Interviewer: The target is creatininase from Pseudomonadota: MPDKLPPLPPRSRQWSDLVTNDFATLDLPRVIAVMPLGATEQHGPHLPLSVDANLAHSMVHAAIAHLPSSVPALFLPVQRIGYSPEHSAFAGTLSLKADTVIRLWTDIAESVAVSGVSKLVLFNTHGGNVGLMDVVARDLRMRLGMLVYCVSWFNLPLKGADGEELMARFSADEQRFGVHGGEVETAMMLALKPRLVRKTKAQNFVSSSQRRSQDFPILGNGKSAKLAWAAQDLHPDGAAGNAAAAQPEDGLALVDAAGRSLAALLEEIDRLPPDTLRGMG

The starting design is a 69-residue minibinder: DVIEDFLDEFEDARFGDDNEDNFDRAATFLKLLLYQLVYNPDDYTEDEREVIARMIIKLLKKLRRMLER

The two are predicted to dock like this:
């Protein structure tokens, strides 16, 4: 039997680096498009507005470094502005309205579908985006029959090279209450963009959520109710967590672990059975 | 000043004892410096990139010597 040549590797993993005729050489039914979602929003007095956008960029590059050439993942441009109304009291925050965000992400995903690609990952670094991602993903599944996964970096397995659970490096209180510009994000930004970090402004920004967890058995249990907070509700400086404890080696390990897990997740999508979706939506 | 912070850590890594903990510290710092040149070169002037590159070269030489023992 004649040997079929293996598919050519893409000249780049970045969608926007390709030329139009490159799409004629791709195995389009197998291709997985990744839409990285960030934000431009305040992160306390010590971190730049670009934290989530930088995390999205850096975790994509880390994932690319771990992807086997046989896995047909392509990465869209990072969406650097998202849904950030909870940070609007702080100068520099850029937020789109919810209906604009839904329209924007949906239009991008439809263009992906027009190109012949029907597998999509919404890869998110900003907690405020999650609700709108779910709305967009369901709509694309139902209207276009796309295979869509919503993935936030902080829900990925985060293991070091030796199998260590990296989040165990952070206290239980930090893991629970350090939700914005805390030790984890500060550690990553110290590794990724140290010149943008105002280290002398990094403090332990104790969240009001800690007091609520002590005083209110249902509201504060972390499960039964979600407060729709504005950032200043958690702390007057708009950050929550012990940014002062951040170490860049922990941050670099986390970015690499997120990249490894995203690459592994993309390998799993490539292995999904062709009948994973039953019919059009 | 980020370059001064790098130089301070470089001296700690350079003059540390040749043991497993100091190997790991030097290797971690090497990764942090490489990250800057690979992904953030425009955050630095040409002279600053040269300083970072020289630190990388000296750290690699030290790590090689430690592996030879």
């Amino acid at each position: 039997m004649p040997d079929k040549l293996p598919p050519l590797p893409p000249r780049s993993r970045q969608w926007s680096d390709l030329v139009t005729n490159d799409f004629a050489t791709l195995d389009l039914p197998r291709v997985i498009a990744v839409m990285p979602l960030g934000a431009t929003e305040q992160h306390g007095p010590h971190l730049p507005l670009s934290v989530d956008a930088n995390l999205a960029h850096s975790m994509v590059h880390a994932a690319i470094a771990h992807l086997p050439s046989s896995v047909p993942a392509l990465f869209l441009p990072v969406q650097r502005i998202g849904y950030s109304p909870e940070h609007s009291a702080f100068a520099g925050t850029l937020s789109l309205k919810a209906d604009t965000v839904i329209r924007l992400w949906t239009d991008i995903a439809e263009s992906v579908a027009v190109s012949g690609v029907s597998k999509l990952v919404l890869f998110n670094t900003h907690g405020g985006n999650v609700g709108l991602m779910d709305v967009v993903a369901r709509d694309l599944r139902m209207r276009l029959g796309m295979l869509v996964y919503c993935v936030s970096w902080f829900n990925l397995p985060l293991k070091g090279a030796d199998g260590e659970e990296l989040m165990a490096r952070f206290s239980a209180d930090e893991q629970r209450f350090g939700v914005h510009g805390g030790e984890v994000e500060t550690a990553m930004m110290l590794a990724l963009k140290p010149r943008l970090v105002r280290k002398t402004k990094a403090q332990n920004f104790v969240s009001s959520s800690q007091r609520r967890s002590q005083d209110f058995p249902i509201l504060g249990n972390g499960k039964s109710a979600k407060l729709a907070w504005a950032a200043q509700d958690l702390h007057p400086d708009g950050a929550a967590g012990n940014a002062a404890a951040a170490q860049p080696e922990d941050g670099l390990a986390l970015v690499d672990a997120a990249g490894r897990s995203l690459a592994a997740l993309l390998e799993e999508i490539d292995r999904l059975p062709p009948d994973t979706l039953r019919g059009m939506g | 000043d980020v370059i001064e912070d790098f130089l301070d850590e470089f001296e700690d890594a350079r003059f540390g004892d040749d043991n497993e903990d100091n190997f790991d510290r030097a290797a971690t710092f090497l990764k942090l410096l490489l990250y800057q040149l690979v992904y953030n070169p425009d955050d630095y002037t040409e002279d600053e990139r040269e300083v970072i590159a020289r630190m990388i070269i000296k750290l690699l030489k030290k790590l090689r010597r430690m592996l030879e023992r």

Where does it sit?

Designer: On a mostly helical patch of the target, where Ala191, Leu192, Pro194, Pro248 and Leu252 offer nonpolar surface, bordered by Ser58, acidic Glu249 and basic Lys193, Arg195 and Lys199. All structures and binding changes here are computed, not measured.

Interviewer: What is your verdict on Thr28Tyr + Lys31Pro + Leu32Asp?

Designer: Unfavourable; predicted binding falls, with no reliable placement. In the binder's second helix, Thr28 lies against target Glu249, and Leu32 against Ala191, Pro248 and Leu252. Aspartate puts charge on that greasy patch and proline can break the helix, though neither is tested alone.

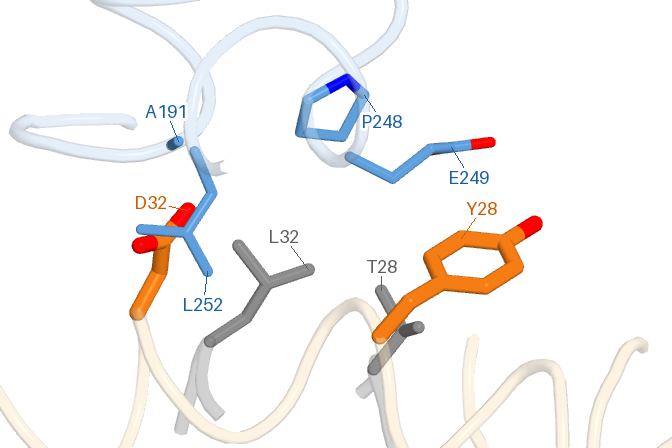
Thr28Tyr and Leu32Asp overlaid on the earlier pose near Ala191, Pro248, Glu249 and Leu252, with old side chains gray, new ones orange and target residues blue. Throughout, dashed lines are the polar contacts of just the one model drawn; the text counts only contacts that most of the models share.

Interviewer: Does Val2Ile + Asp43Ile + Glu48Asp damage the interface?

Designer: Yes, predicted binding suffers and the pose becomes uncertain. Binder Val2 rests on target Pro194 and Arg195, while Asp43 and Glu48 form salt bridges with Lys193 and Arg195 respectively. Removing one acid and shortening the other may undo that pairing.

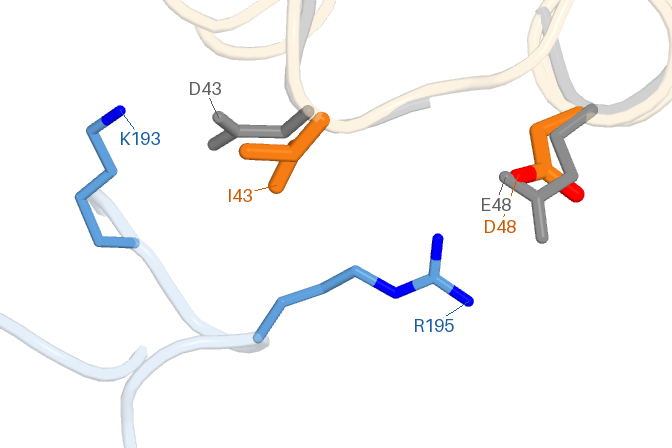
Asp43Ile and Glu48Asp overlaid on the earlier pose beside target Lys193 and Arg195.

Interviewer: Is Glu9Lys + Asp24Lys likely to be harmful?

Designer: No, it is predicted to help, and becomes the baseline. Neither old residue has a lasting target contact, but Lys9, in the first helix, forms a salt bridge with target Glu249. That is the likelier cause, since Lys24 stays unengaged, although the changes come together.

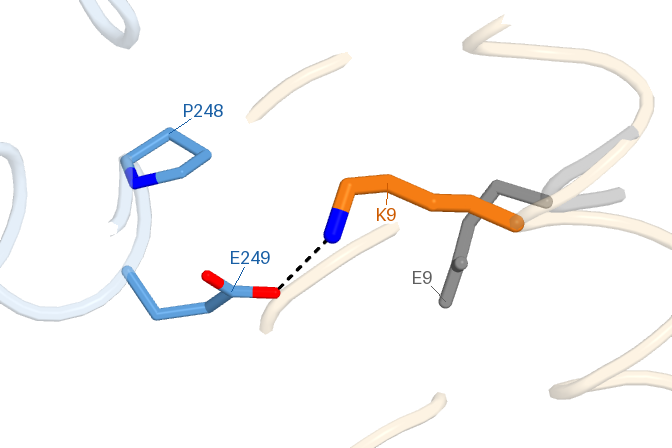
Glu9Lys with target Pro248 and Glu249.

Interviewer: True or false: Arg64Ala binds less tightly than the baseline.

Designer: True, far less tightly in the prediction, which finds no dependable pose. Binder Arg64, in the third helix, has no persistent target contact, so the interface doesn't explain this.

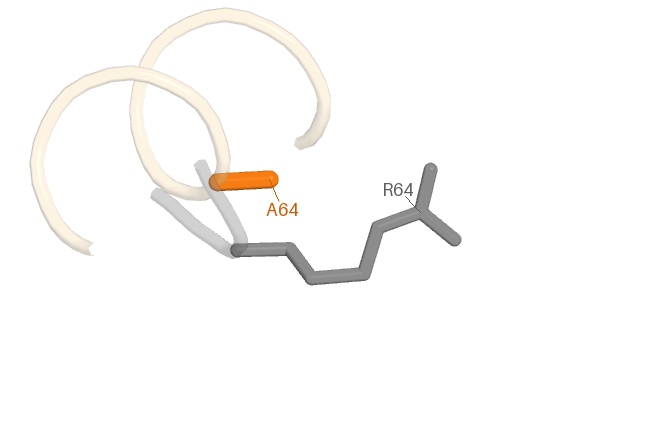
Arg64Ala overlaid on the earlier pose, with no target residue close enough to draw.

Interviewer: Is Asp43Gln an improvement?

Designer: No, a large predicted regression, with uncertain docking. Asp43, in a binder loop, pairs with target Lys193 and hydrogen-bonds through its backbone to Arg195. Glutamine is polar but neutral, suggesting that the charge matters.

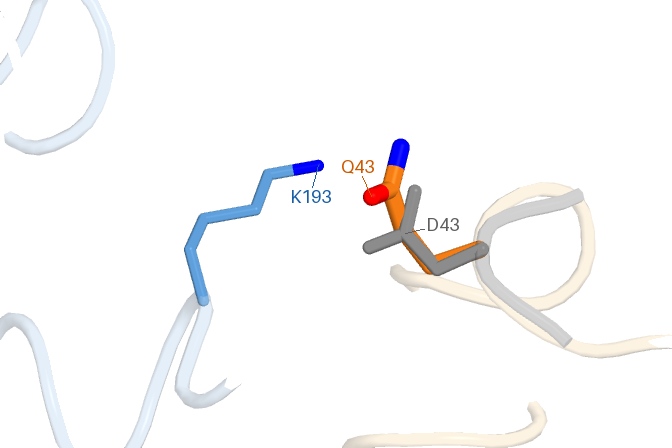
Asp43Gln beside target Lys193.

Interviewer: Might Thr28Ala bind more poorly?

Designer: No, it is expected to bind better, and is carried forward. Alanine lies against target Glu249 just as threonine does. The smaller side chain may fit more easily, and alanine also suits helices better.

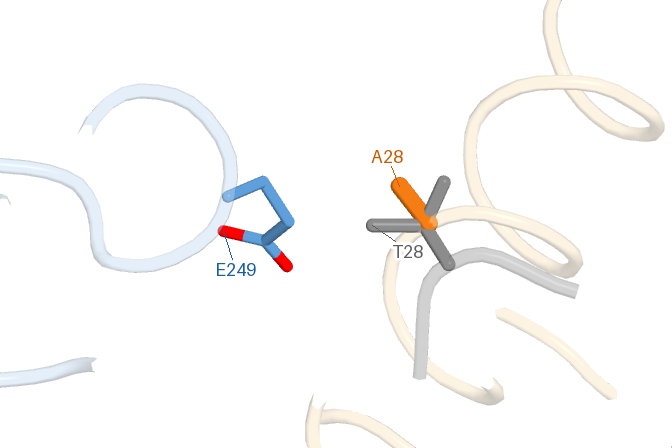
Thr28Ala beside target Glu249.

Interviewer: How do you judge Asp1Gln + Phe29Leu?

Designer: Very unfavourable; predicted binding drops sharply and no convincing pose emerges. Glutamine cannot keep the salt bridge from the binder's first residue to target Arg195. Phe29 has no stable target contact, making the lost charge the more obvious suspect.

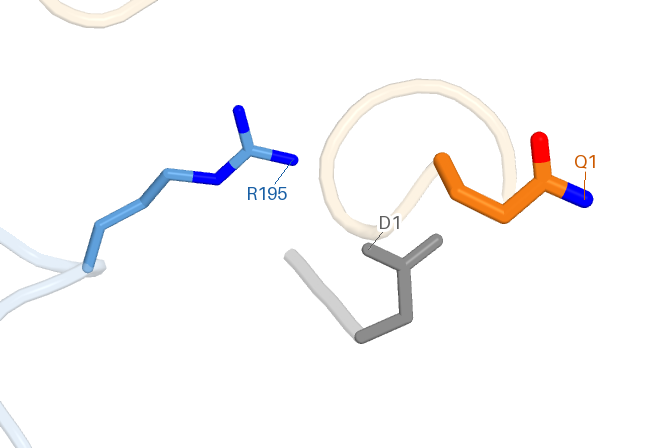
Asp1Gln overlaid on the earlier pose beside target Arg195.

Interviewer: Does Asn40His hurt the interface?

Designer: Yes, badly, according to the prediction, and the placement becomes doubtful. Binder Asn40 sits in a loop and hydrogen-bonds to target Lys193 and the backbone of Leu192. A bulkier ring probably cannot match the small amide's geometry.

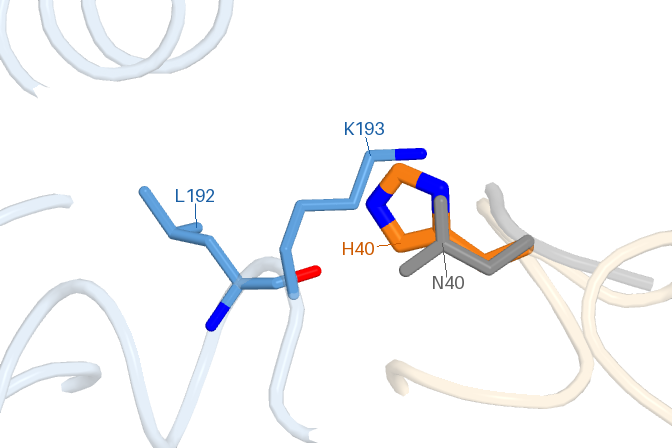
Asn40His beside target Leu192 and Lys193.

Interviewer: Would Phe6Tyr be harmful?

Designer: No, it is predicted to be beneficial, and joins the baseline. Both rings only graze target Pro194 from the first helix. The added hydroxyl has no evident partner, so the contacts leave the gain unexplained.

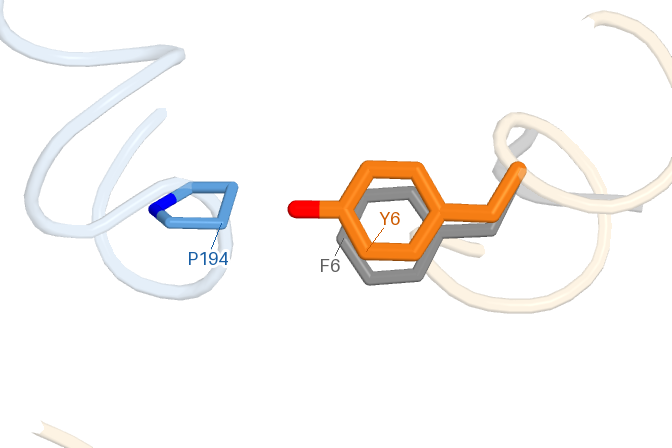
Phe6Tyr beside target Pro194.

Interviewer: True or false: Asp12Glu + Ala27Thr + Phe29Leu weakens binding.

Designer: False; modelled binding is tighter, and all three are kept. Binder Phe29 brushes target Glu249 in this baseline, but none of the new residues holds a contact, so the cause is unclear. Leucine being tolerated here does cast more suspicion on Asp1Gln in the earlier step.

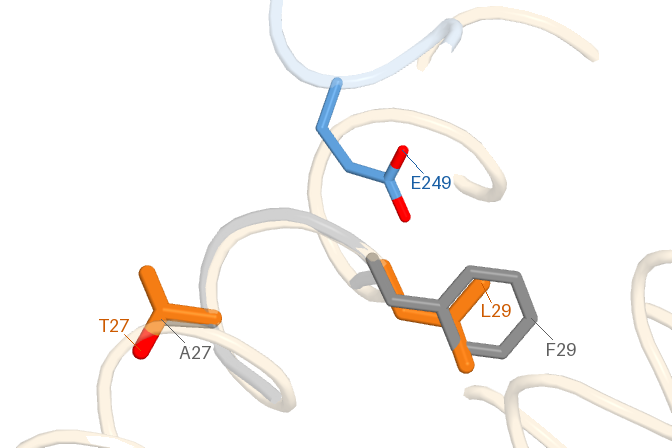
Phe29Leu and Ala27Thr with target Glu249.

Interviewer: Does Tyr35Val improve binding?

Designer: No, the prediction is much worse. From the second helix, Tyr35 hydrogen-bonds to target Ser58 and presses against Leu192 and Leu252. Valine, short and without a hydroxyl, keeps only Leu252. Binder Asn40 picks up contact with Lys193, apparently too little compensation.

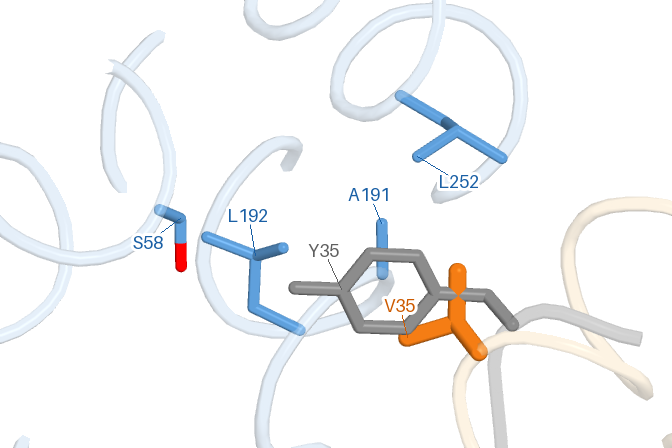
Tyr35Val with target Ser58, Ala191, Leu192 and Leu252.

Interviewer: Should we expect poorer binding from Tyr6Met?

Designer: Yes, poorer binding is predicted. Methionine loses the light touch on target Pro194, although binder Gln36 gains a hydrogen bond to the backbone of Leu192. A flexible chain may fill this space less well than a ring.

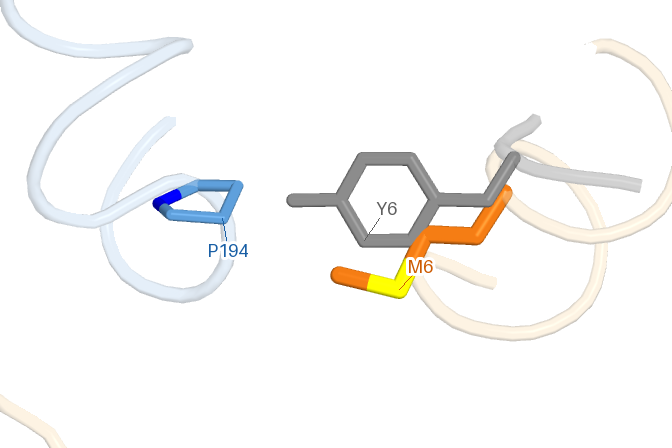
Tyr6Met beside target Pro194.

Interviewer: And your verdict on Asp5Asn + Tyr6Ile?

Designer: Strongly unfavourable in the prediction. The first helix loses both Asp5's salt bridge to target Lys199 and Tyr6's brush with Pro194, despite binder Asn40 gaining a hydrogen bond to Lys193. Either loss could contribute.

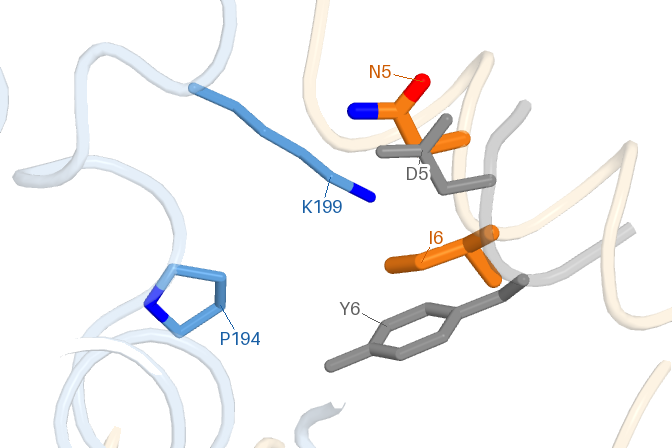
Asp5Asn and Tyr6Ile with target Pro194 and Lys199.

Interviewer: Does Asp8Asn + Arg25Lys damage the interface?

Designer: No, predicted binding holds about level, and the baseline stays. These helical binder positions make no sustained target contact before or after, which may be why mild changes pass unnoticed.

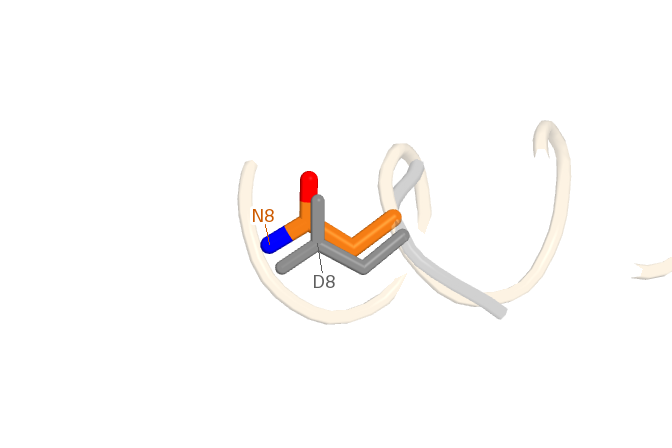
Asp8Asn, with no target residue near enough to draw.

Interviewer: Is Ala28Thr + Glu48Lys likely to do harm?

Designer: Yes, severe harm is predicted, with no trustworthy pose. Threonine reverses the earlier gain beside target Glu249, while lysine replaces the third helix's salt bridge to Arg195 with a like charge. Repulsion is plausible, but its share cannot be separated.

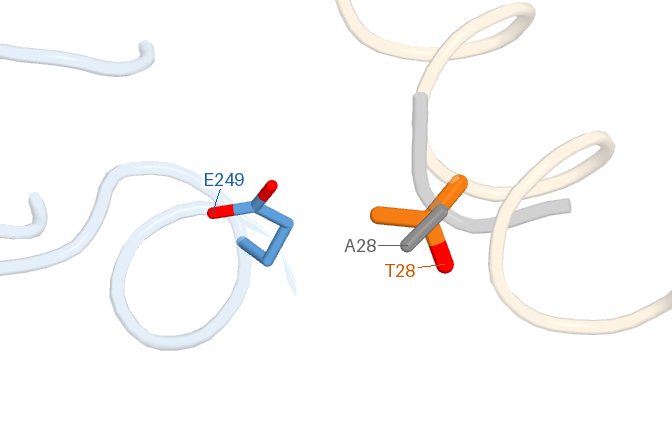
Ala28Thr beside target Glu249.

Interviewer: True or false: Tyr6Gln binds less tightly than the baseline.

Designer: True; computed binding is far weaker and the docking is unresolved. Glutamine replaces the ring near target Pro194 with a flexible polar chain. Together with methionine and isoleucine, this suggests a preference for aromatics, perhaps partly to support the binder's own fold.

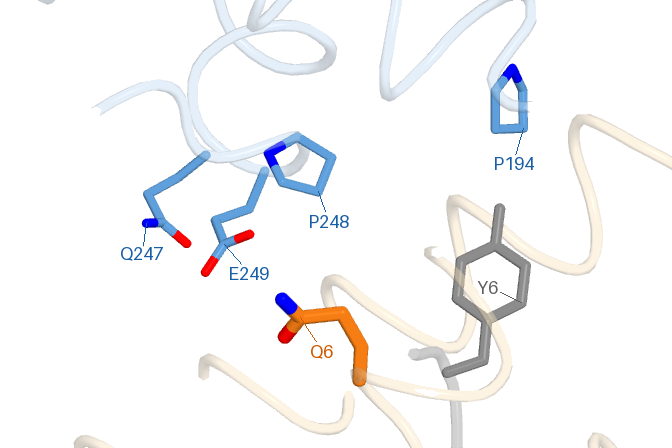
Tyr6Gln with target Pro194, Gln247, Pro248 and Glu249.

Interviewer: Is Tyr44Ala an improvement?

Designer: No, a major predicted setback, leaving the pose in doubt. Binder Tyr44 lies against target Arg195 from the loop. An aromatic face suits arginine's broad, charged end, and alanine probably cannot cover it.

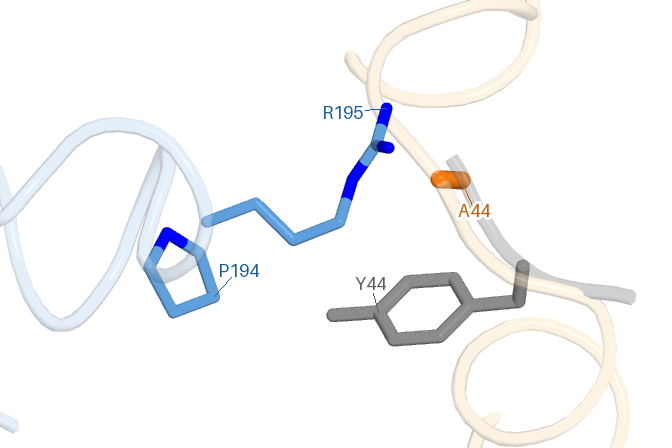
Tyr44Ala with target Pro194 and Arg195.

Interviewer: Which design comes out best?

Designer: The one carrying Phe6Tyr + Glu9Lys + Asp12Glu + Asp24Lys + Ala27Thr + Thr28Ala + Phe29Leu. It is predicted to bind far better than the start, with a confidently modelled interface: DVIEDYLDKFEEARFGDDNEDNFKRATALLKLLLYQLVYNPDDYTEDEREVIARMIIKLLKKLRRMLER

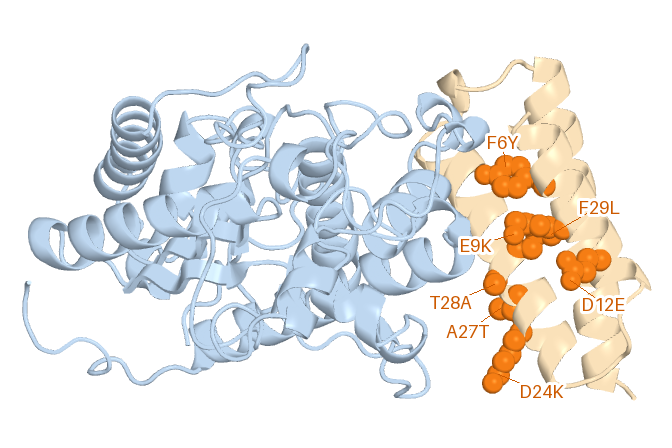
The final complex, with the target pale blue, the binder pale orange and side chains that differ from the start as orange spheres.

Interviewer: What does this target want from a binder?

Designer: The predictions favour acids facing its basic residues: binder Asp43 at Lys193, Asp1 and Glu48 at Arg195, and Asp5 at Lys199. Of these, only Asp43 is tested alone. Target Glu249 appears to suit a positive partner, Lys9, and a small neighbour, Ala28.

They also favour binder Leu32 on the nonpolar patch, Tyr35 reaching Ser58 and the target's leucines, Tyr44 against Arg195, and an aromatic at position 6, preferably tyrosine. Binder Asn40 and Gln36 supply amides for the target backbone at Leu192 and Ala191, while Val2 covers Pro194.

They argue against neutralising or reversing those acids, removing those rings, enlarging Asn40, and probably putting charge at position 32 or proline in the second helix. Arg64 is also worth keeping: a residue without target contacts is not necessarily free to change.